The target is a co-chaperone DjlA N-terminal domain-containing protein from Bacteroidota, and the sequence shown may be a single domain of it. The binder is an antibody Fv with a heavy and a light chain, each numbered sequentially from its first residue. Nothing here has been made or tested in a laboratory, so every structure and binding outcome is a computed prediction.

Target sequence: MKLNKPIAGYHLLMILSAVDNQFSFKEDKVIAEFISQQFPIEINLDNEISFLAALPKSEYMEHFQKAMADFYSDSTEAERMNLIDFAVKLAKATQPITKEENIFIDELFNEWTETAI

Starting design: VH: QVQLVQSGAEVKKPGSSVKVSCKASGGIFIDRSTSWVRQAPGQGLEWMGGINYTRGTINYAQKFQGRVTITADESTSTAYMELSSLRSEDTAVYYCARLGSDLGLGGILKYVWGQGTLVTVSS VL: AIRMTQSPSSVSASVGDRVTITCRASQGVYYGLAWYQQKPGRAPKLLISTAFILQSGVPSRFSGGGSGRGFTLTISSLQLEDFATYYCQQKFRPPLTFGQGTKVEIK

Predicted structure:
Amino acid sequence: MKLNKPIAGYHLLMILSAVDNQFSFKEDKVIAEFISQQFPIEINLDNEISFLAALPKSEYMEHFQKAMADFYSDSTEAERMNLIDFAVKLAKATQPITKEENIFIDELFNEWTETAI
Amino acid sequence: QVQLVQSGAEVKKPGSSVKVSCKASGGIFIDRSTSWVRQAPGQGLEWMGGINYTRGTINYAQKFQGRVTITADESTSTAYMELSSLRSEDTAVYYCARLGSDLGLGGILKYVWGQGTLVTVSS
Amino acid sequence: AIRMTQSPSSVSASVGDRVTITCRASQGVYYGLAWYQQKPGRAPKLLISTAFILQSGVPSRFSGGGSGRGFTLTISSLQLEDFATYYCQQKFRPPLTFGQGTKVEIK
């Protein structure tokens, strides 16, 4: 099932937050900021939270890549770089930045730039 | 653990061509891209061109446009760079660098460089 | 092509010193910047990708910062094995140009 752009973005940031097994108020604030940017009215994300909570960590990269493709198909370069800014802000909220976060951010940038080289 | 092994050093005359190979071995590696980079004696690193396998694109630095051809053989996991109309200024160490996913590590991206190939162009 | 300018071109330092190398892009590259270390006769070694991501096996005394057009590599406490030449490379848009290099020498 294809996710729309802002929901795909939410999945990307939530997976990035979850890979280090830590949830922090700073991370919650970053994700909330992204959601408020995408939706002018408060929305219910309980289904998305329930889905992601049930997702096994062994499936995180596969689902992350699918959400990246869904986001890419409906976004401009500027919108993709904006999401990367949120991802970086999220990673820096967890000090130090974990090896797992590095892997997912590296994937994000390399897949969304022309050269990945 | 994936390794890149390049073909051996070559001595070439001006006006000839050289083809350098870069073979990946030692693991299950899904290529995302290959770059070729050279370094003349005492000089810095110079990007020559590359293939993005995900996007299906090939790019060359303008300096080498028309003289360089970058190819790959997926069946042997080998990338190639051919430089034609060689001049003494082309004397350099030529490196391949590859980005790919290591399936044995859950698809983690790995950046791998070859050992370099010295190409000497002299009369 | 995006031009990458490193400064300084060389630095003379002692073990334990804090060393900072700067790289500037002629156009914005977002986070698309890598840092490499190279010792004589060897292939470059990737230290940092995506401006700040420390590669596996690279000591934590190395750190990267910046985005857009201005970037830094910092070695917080220089060790004997860190004397080398360092290069930045933008990886956002071809041609994937390198800076001129910065040689870190023992004082």
């Amino acid at each position: 099932m294809k996710l729309n752009k802002p929901i795909a973005g939410y999945h990307l940031l939530m997976i990035l937050s979850a890979v280090d097994n830590q949830f922090s108020f700073k991370e919650d604030k970053v994700i909330a900021e992204f959601i408020s940017q995408q939706f002018p009215i408060e929305i219910n994300l309980d289904n998305e939270i329930s889905f992601l909570a049930a997702l096994p960590k062994s499936e995180y990269m596969e689902h992350f890549q699918k959400a990246m493709a869904d986001f890419y198909s409906d976004s401009t370069e500027a919108e993709r770089m904006n999401l990367i800014d949120f991802a970086v802000k999220l990673a820096k909220a967890t000090q130090p930045i974990t090896k797992e976060e590095n892997i997912f951010i590296d994937e994000l940038f390399n897949e969304w730039t022309e050269t990945a080289i | 653990q994936v390794q890149l092994v390049q073909s051996g050093a070559e001595v070439k005359k001006p006006g000839s061509s050289v083809k350098v190979s870069c073979k990946a071995s030692g693991g299950i590696f899904i290529d995302r891209s290959t770059s070729w980079v050279r370094q003349a004696p005492g000089q810095g690193l110079e990007w020559m061109g590359g293939i993005n396998y995900t996007r299906g694109t090939i790019n060359y630095a303008q300096k080498f446009q028309g003289r360089v051809t970058i190819t790959a053989d997926e069946s042997t996991s080998t990338a190639y760079m051919e430089l034609s109309s060689l001049r003494s200024e082309d004397t350099a160490v030529y490196y391949c660098a590859r980005l790919g996913s290591d399936l044995g590590l859950g698809g983690i991206l790995k950046y791998v460089w070859g050992q370099g190939t010295l190409v000497t162009v002299s009369s | 092509a995006i031009r990458m300018t490193q400064s300084p071109s060389s630095v003379s330092a002692s073990v334990g010193d804090r060393v900072t190398i700067t790289c500037r892009a002629s156009q914005g590259v977002y986070y698309g910047l890598a840092w490499y270390q190279q010792k004589p006769g060897r292939a470059p070694k990737l230290l940092i990708s995506t401006a700040f991501i420390l590669q596996s096996g690279v000591p934590s005394r190395f750190s990267g910062g910046g985005s857009g057009r201005g970037f830094t590599l910092t070695i917080s406490s220089l060790q004997l094995e860190d004397f080398a030449t360092y290069y930045c490379q933008q990886k956002f848009r071809p041609p994937l140009t390198f800076g001129q290099g910065t040689k870190v020498e023992i004082k």

The site is mostly helical and ends in the target's C-terminal loop, T113 to I117. It mixes acidic residues, including E77, D85, D106, E107 and E111, with nonpolar ones such as M81, I84, V88 and F109. Each round is compared with the parent sequence, meaning the best design so far.

## Round 1

What happens with heavy I51Y + light T50I?

Prediction: The variant runs about level with the parent sequence in silico and is not kept. Light T50, in CDR-L2, hydrogen-bonds to target D106 and rests against F109. Isoleucine touches both but has no hydroxyl to make the bond. Heavy I51 in CDR-H2 only grazes target I117, and tyrosine finds no lasting partner. A new bond from heavy N52 to the target's T115 backbone may offset the losses.

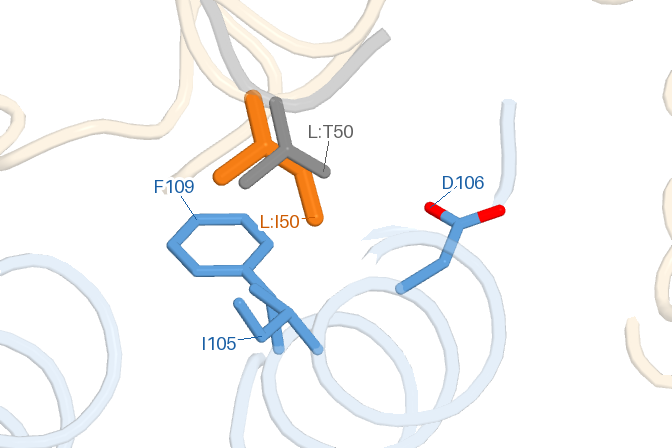
Light T50I beside target I105, D106 and F109, with the old side chain gray, the new one orange and target residues blue. Throughout, dashed lines are the polar contacts of just the one model drawn; the text goes by what most predictions agree on, which may be fewer bonds.

## Round 2

How does light F92R + light R93S fare?

Prediction: It underperforms in silico, and the parent sequence stays. In CDR-L3, F92 lies against target M81 and T113 while R93 forms a salt bridge with E77. The new R92 takes over that bridge, and S93 makes no stable contact. The charge pair survives, so the lost nonpolar packing is a plausible cost.

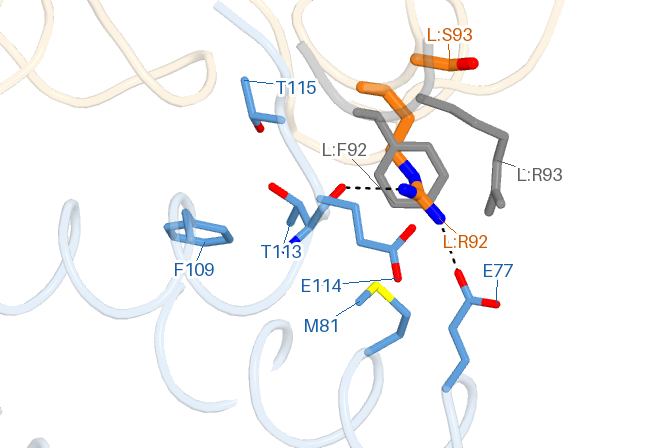
Light F92R + light R93S near target E77, M81 and T113.

## Round 3

What is the effect of light S49K + light T50A?

Prediction: This pair underperforms in silico and is dropped. Framework S49 and neighboring T50 both hydrogen-bond to target D106. Lysine replaces its bond with a salt bridge, while alanine keeps only the F109 contact. Light I53 also loses touch with target N102 and D106. Small hydroxyl groups may fit here better than a long charged chain, though the two substitutions cannot be separated.

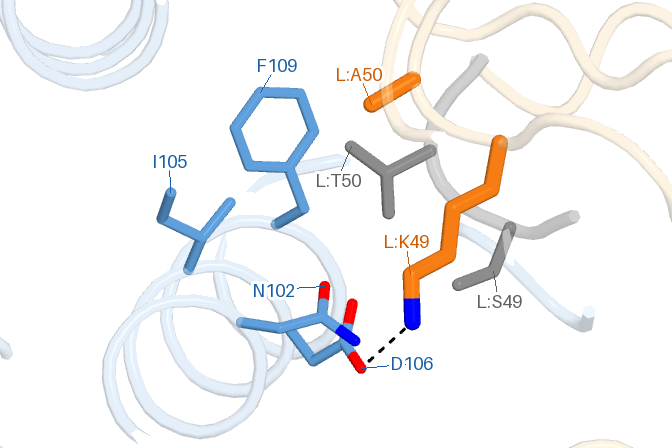
Light S49K + light T50A near target N102, D106 and F109.

## Round 4

What follows from heavy S33G + heavy R55V + heavy L99P + light Y31F?

Prediction: The variant underperforms by a wide margin in silico and is discarded. In the parent sequence, heavy S33 and R55 bond to the backbone of target A116 and E111, respectively, and heavy L99 packs against N110 and A116. Light Y31 touches I84 and V88 and bonds to D85. The substitutions remove those bonding groups and put a rigid proline in CDR-H3. No reliable binding arrangement emerges, so the damage cannot be traced to one change.

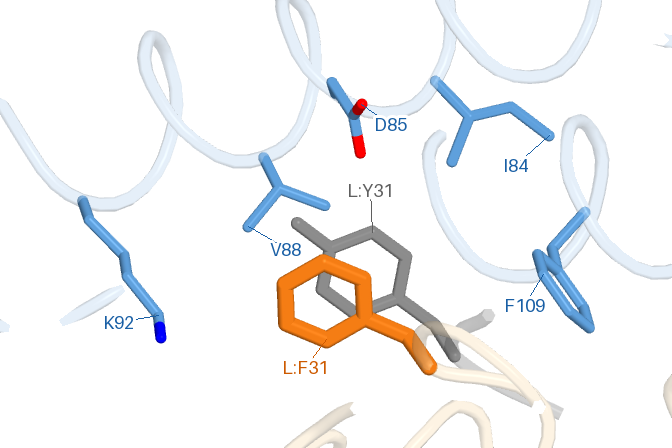
Light Y31F with target I84, D85 and V88.

## Round 5

How does heavy R55S + heavy Y111F compare?

Prediction: The parent sequence stays, as the variant underperforms in silico. R55 in CDR-H2 donates a hydrogen bond to the target's E111 backbone, and Y111 in CDR-H3 bonds to target N110. Neither replacement holds a contact, probably because serine is too short and phenylalanine lacks the hydroxyl.

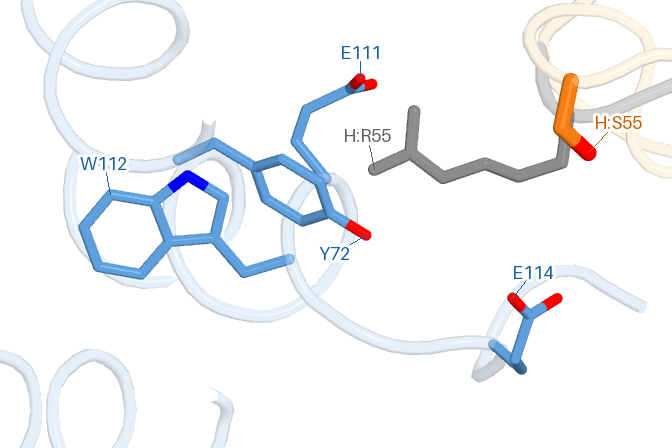
Heavy R55S near target Y72, E111 and W112.

## Round 6

What does light Y30Q do?

Prediction: It outperforms in silico and becomes the parent sequence. Tyrosine at this CDR-L1 position simply rests on target M81. Glutamine keeps that contact, adds packing on I84, and hydrogen-bonds to both D85 and the M81 backbone. Its flexible stem and amide tip appear well matched to a spot where nonpolar and polar groups sit together.

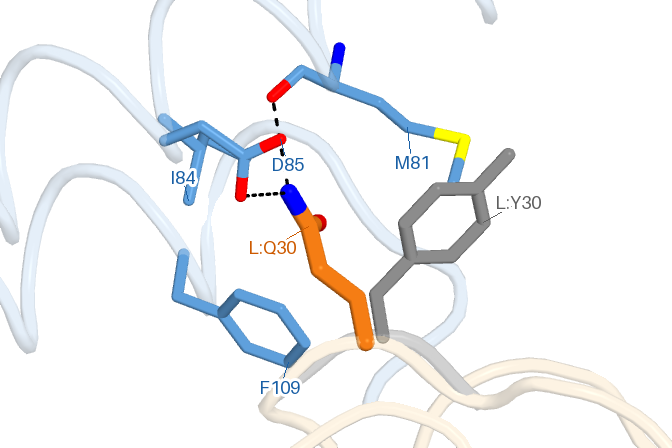
Light Y30Q with target M81, I84 and D85.

## Round 7

What comes of light F92H?

Prediction: Histidine underperforms sharply in silico, so phenylalanine remains. The smaller, more polar ring still touches target M81 but loses T113. As with arginine in round 2, a polar group may be poorly suited here, although the contact change seems small for so large a drop.

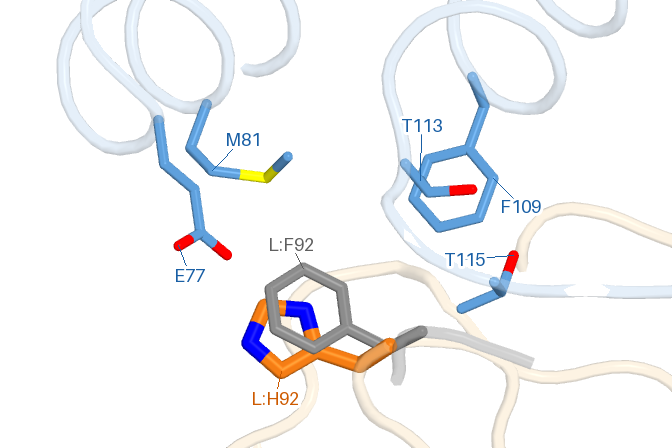
Light F92H near target M81, F109 and T113.

## Round 8

How does light Y31W + light S49N perform?

Prediction: The pair underperforms heavily in silico and is set aside. In the current parent sequence, Y31 in CDR-L1 lies across target I84, V88 and F109. Tryptophan bonds to D85 but keeps only V88 from that patch. Asparagine loses serine's bond to D106, and light T50 and I53 lose their packing on F109 and D106, respectively. The larger side chains may disturb a close fit.

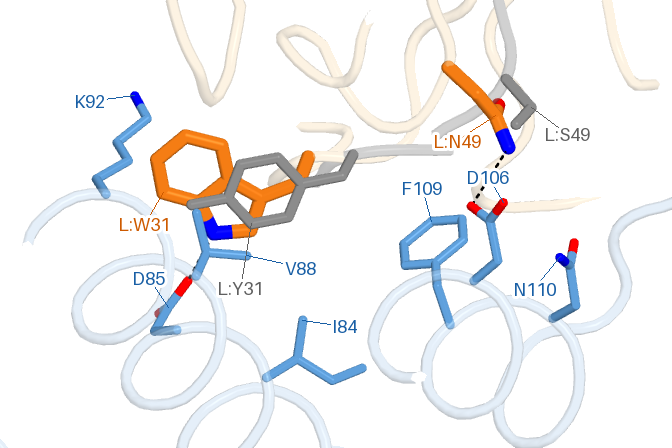
Light Y31W + light S49N near target I84, D85, V88, D106 and F109.

## Round 9

What results from heavy I108G + light F92L?

Prediction: The variant outperforms in silico, and both substitutions enter the parent sequence. Glycine gives up most of the contact that heavy I108, in CDR-H3, makes with target I103. Light L92 leaves M81 but keeps T113, and its backbone bonds to the backbone of target E114. Unlike arginine and histidine, leucine keeps this position nonpolar. That may help, but so may the added flexibility in CDR-H3.

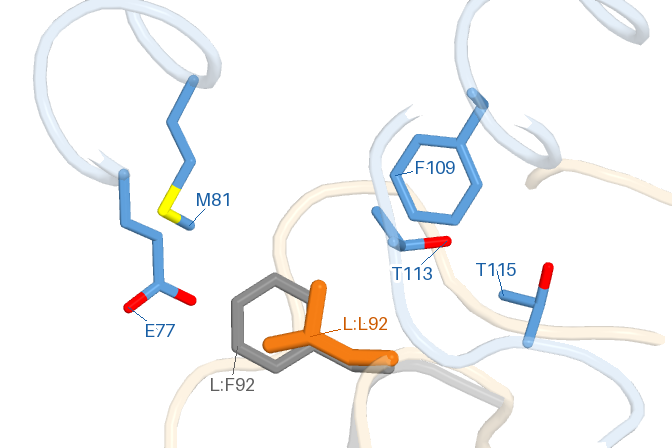
Light F92L near target M81, F109 and T113.

## Round 10

Where does heavy R55K + heavy L109T leave the design?

Prediction: It underperforms in silico and is not adopted. Heavy R55 now packs against target Y72 as well as bonding to the E111 backbone. Lysine keeps the bond but, lacking arginine's flat guanidinium group, loses Y72. In CDR-H3, threonine trades leucine's packing on D106 and N110 for a bond to E107. Reduced packing at either position could explain the decline.

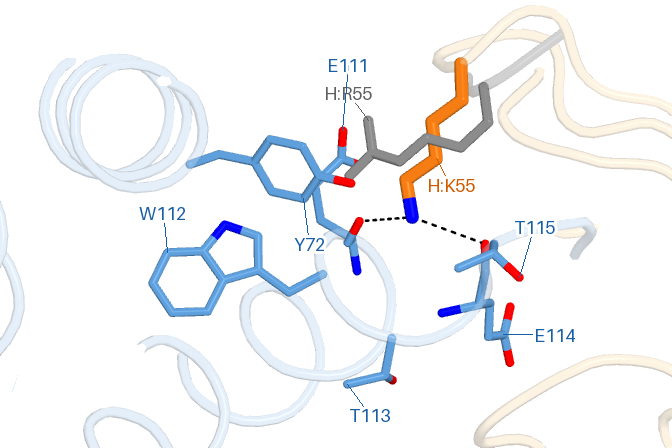
Heavy R55K with target Y72, E111 and W112.

## Round 11

What happens with heavy G50L + light F52K + light L54V + light P94R?

Prediction: In silico, this set greatly underperforms and is rejected. Light F52 in CDR-L2 normally covers target V88 and I97, and light P94 in CDR-L3 rests against E114. Heavy G50 and light L54 have no stable target contacts. The variant cannot be placed on the target with confidence. Putting lysine against a nonpolar patch is one possible cause among several.

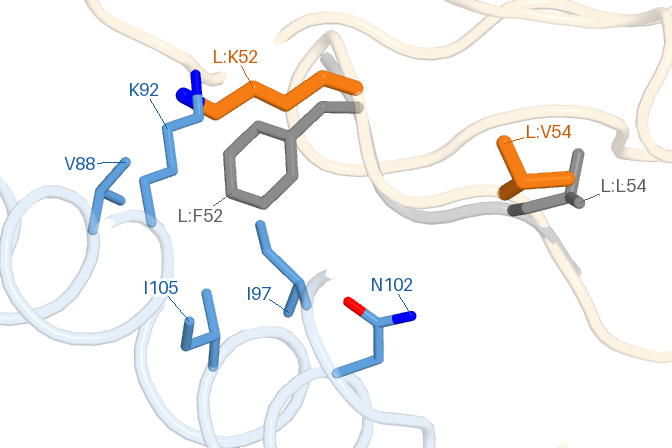
Light F52K + light L54V, laid onto the parent sequence's pose, near target V88, K92 and I97.

## Round 12

How does heavy G108E + heavy L109P + light K91R + light L96G fare?

Prediction: The combination outperforms in silico and is carried forward whole. In CDR-L3, K91 only packs on target T115. Arginine, with more hydrogen-bond donors, packs on T115 and A116 and bonds to N110 and the A116 backbone. Light G96 gives up leucine's contact with A116, perhaps making room, and heavy W47 gains a bond to the target's I117 backbone.

Heavy E108 and P109 hold no target contacts, so the packing of L109 on D106 and N110 is gone. A better grip on the target's tail is a reasonable explanation, but no substitution is tested alone.

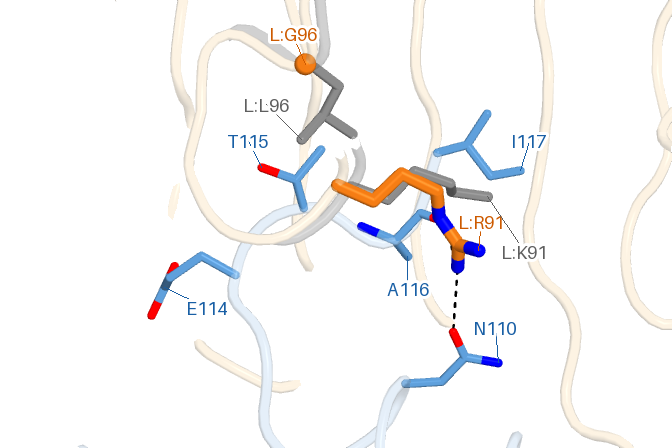
Light K91R + light L96G with target N110, T115, A116 and I117.

## Round 13

What is the effect of light Q89Y?

Prediction: It roughly ties in silico, leaving the parent sequence unchanged. Q89 in CDR-L3 scarcely reaches target I117, whereas tyrosine packs against it and bonds to the T115 backbone. Heavy K110 also gains a salt bridge with D106. However, heavy S35, W47 and L99 lose their hold on I117, so gains and losses seem to cancel.

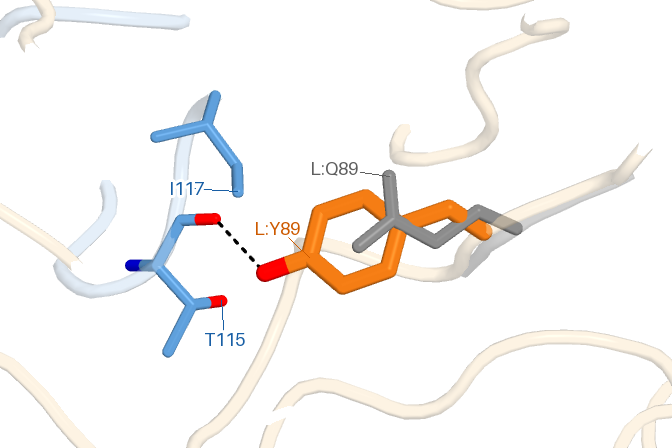
Light Q89Y beside target T115 and I117.

## Round 14

What follows from heavy N52R + heavy R55L + heavy L99H + light S49K?

Prediction: The variant underperforms severely in silico and is not kept. Heavy R52 swaps asparagine's bond to the target's E114 backbone for bonds to the backbone of N110, T113 and T115. Heavy H99 keeps leucine's packing and adds a bond to D106, while light K49 forms a salt bridge with D106 and bonds to N102.

Meanwhile, heavy L55 loses arginine's bonds to Y72 and E111, heavy Y111 loses its bond to N110, and light Q30 and Y31 leave I84. The new polar contacts apparently fail to replace the established ones.

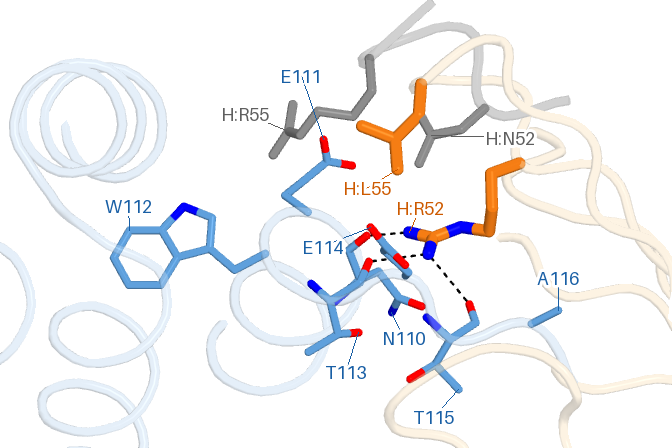
Heavy N52R + heavy R55L near target N110, E111, T113, E114 and T115.

## Round 15

How does light F52R + light R91T compare?

Prediction: The parent sequence is retained, since this pair underperforms drastically in silico. Arginine puts a charge where F52 covers target V88 and I97. Threonine is probably too short to reproduce the bonds from R91 to N110 and A116. The model finds no dependable pose, and either change could be responsible.

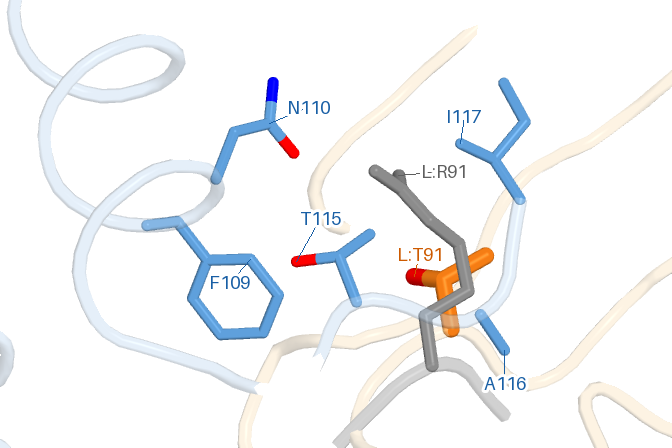
Light R91T near target N110, T115 and A116.

## Round 16

What comes of light F52R + light R91E?

Prediction: This variant also underperforms by a large margin in silico and is dropped. The charge facing target V88 and I97 returns, and glutamate replaces the hydrogen-bond donors of R91 with a negative charge near an acidic surface. No convincing pose appears. Because F52R is shared with round 15, the separate cost of changing position 91 remains unknown.

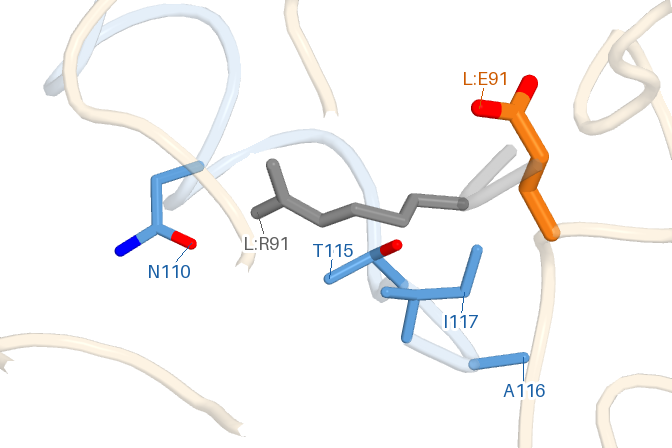
Light R91E near target N110, T115 and A116.

## The resulting design

The best design comes from round 12. It carries heavy I108E + heavy L109P + light Y30Q + light K91R + light F92L + light L96G. It far outperforms the starting design in silico, and its interface is predicted with confidence.

Final design: VH: QVQLVQSGAEVKKPGSSVKVSCKASGGIFIDRSTSWVRQAPGQGLEWMGGINYTRGTINYAQKFQGRVTITADESTSTAYMELSSLRSEDTAVYYCARLGSDLGLGGEPKYVWGQGTLVTVSS VL: AIRMTQSPSSVSASVGDRVTITCRASQGVQYGLAWYQQKPGRAPKLLISTAFILQSGVPSRFSGGGSGRGFTLTISSLQLEDFATYYCQQRLRPPGTFGQGTKVEIK

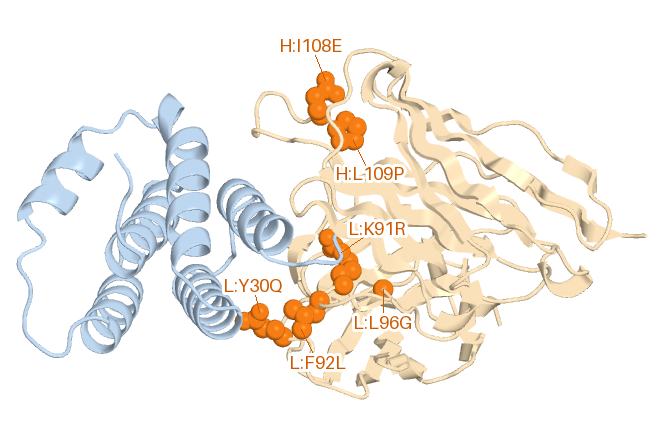
The whole final complex, with the target pale blue, the binder pale orange and side chains that differ from the start as orange spheres.

## What the predictions favor

Around target M81, I84 and D85, the predictions favor glutamine at light 30, the only gain traced to a single substitution. The nearby nonpolar surface appears to suit tyrosine at light 31, phenylalanine at light 52 and a nonpolar residue at light 92, where leucine ends up against F109. Target D106 is met by the small hydroxyl side chains of light S49 and T50.

Target N110 and the backbone from E111 to I117 appear to want well-placed hydrogen-bond donors, supplied by light R91 and heavy S35, W47, N52, R55 and Y111. Heavy L99 adds packing on N110 and I117. Heavy R32 pairs with target E107 and E111, and light R93 with E77.

The predictions disfavor histidine at light 92. With less certainty, since the changes come in groups, they also disfavor charge at light 52, larger residues at light 49 and replacing arginine at heavy 55 or light 91. Although the site is acidic, added salt bridges and hydrogen bonds bring no predicted gain in the rounds where they come with the loss of the contacts above.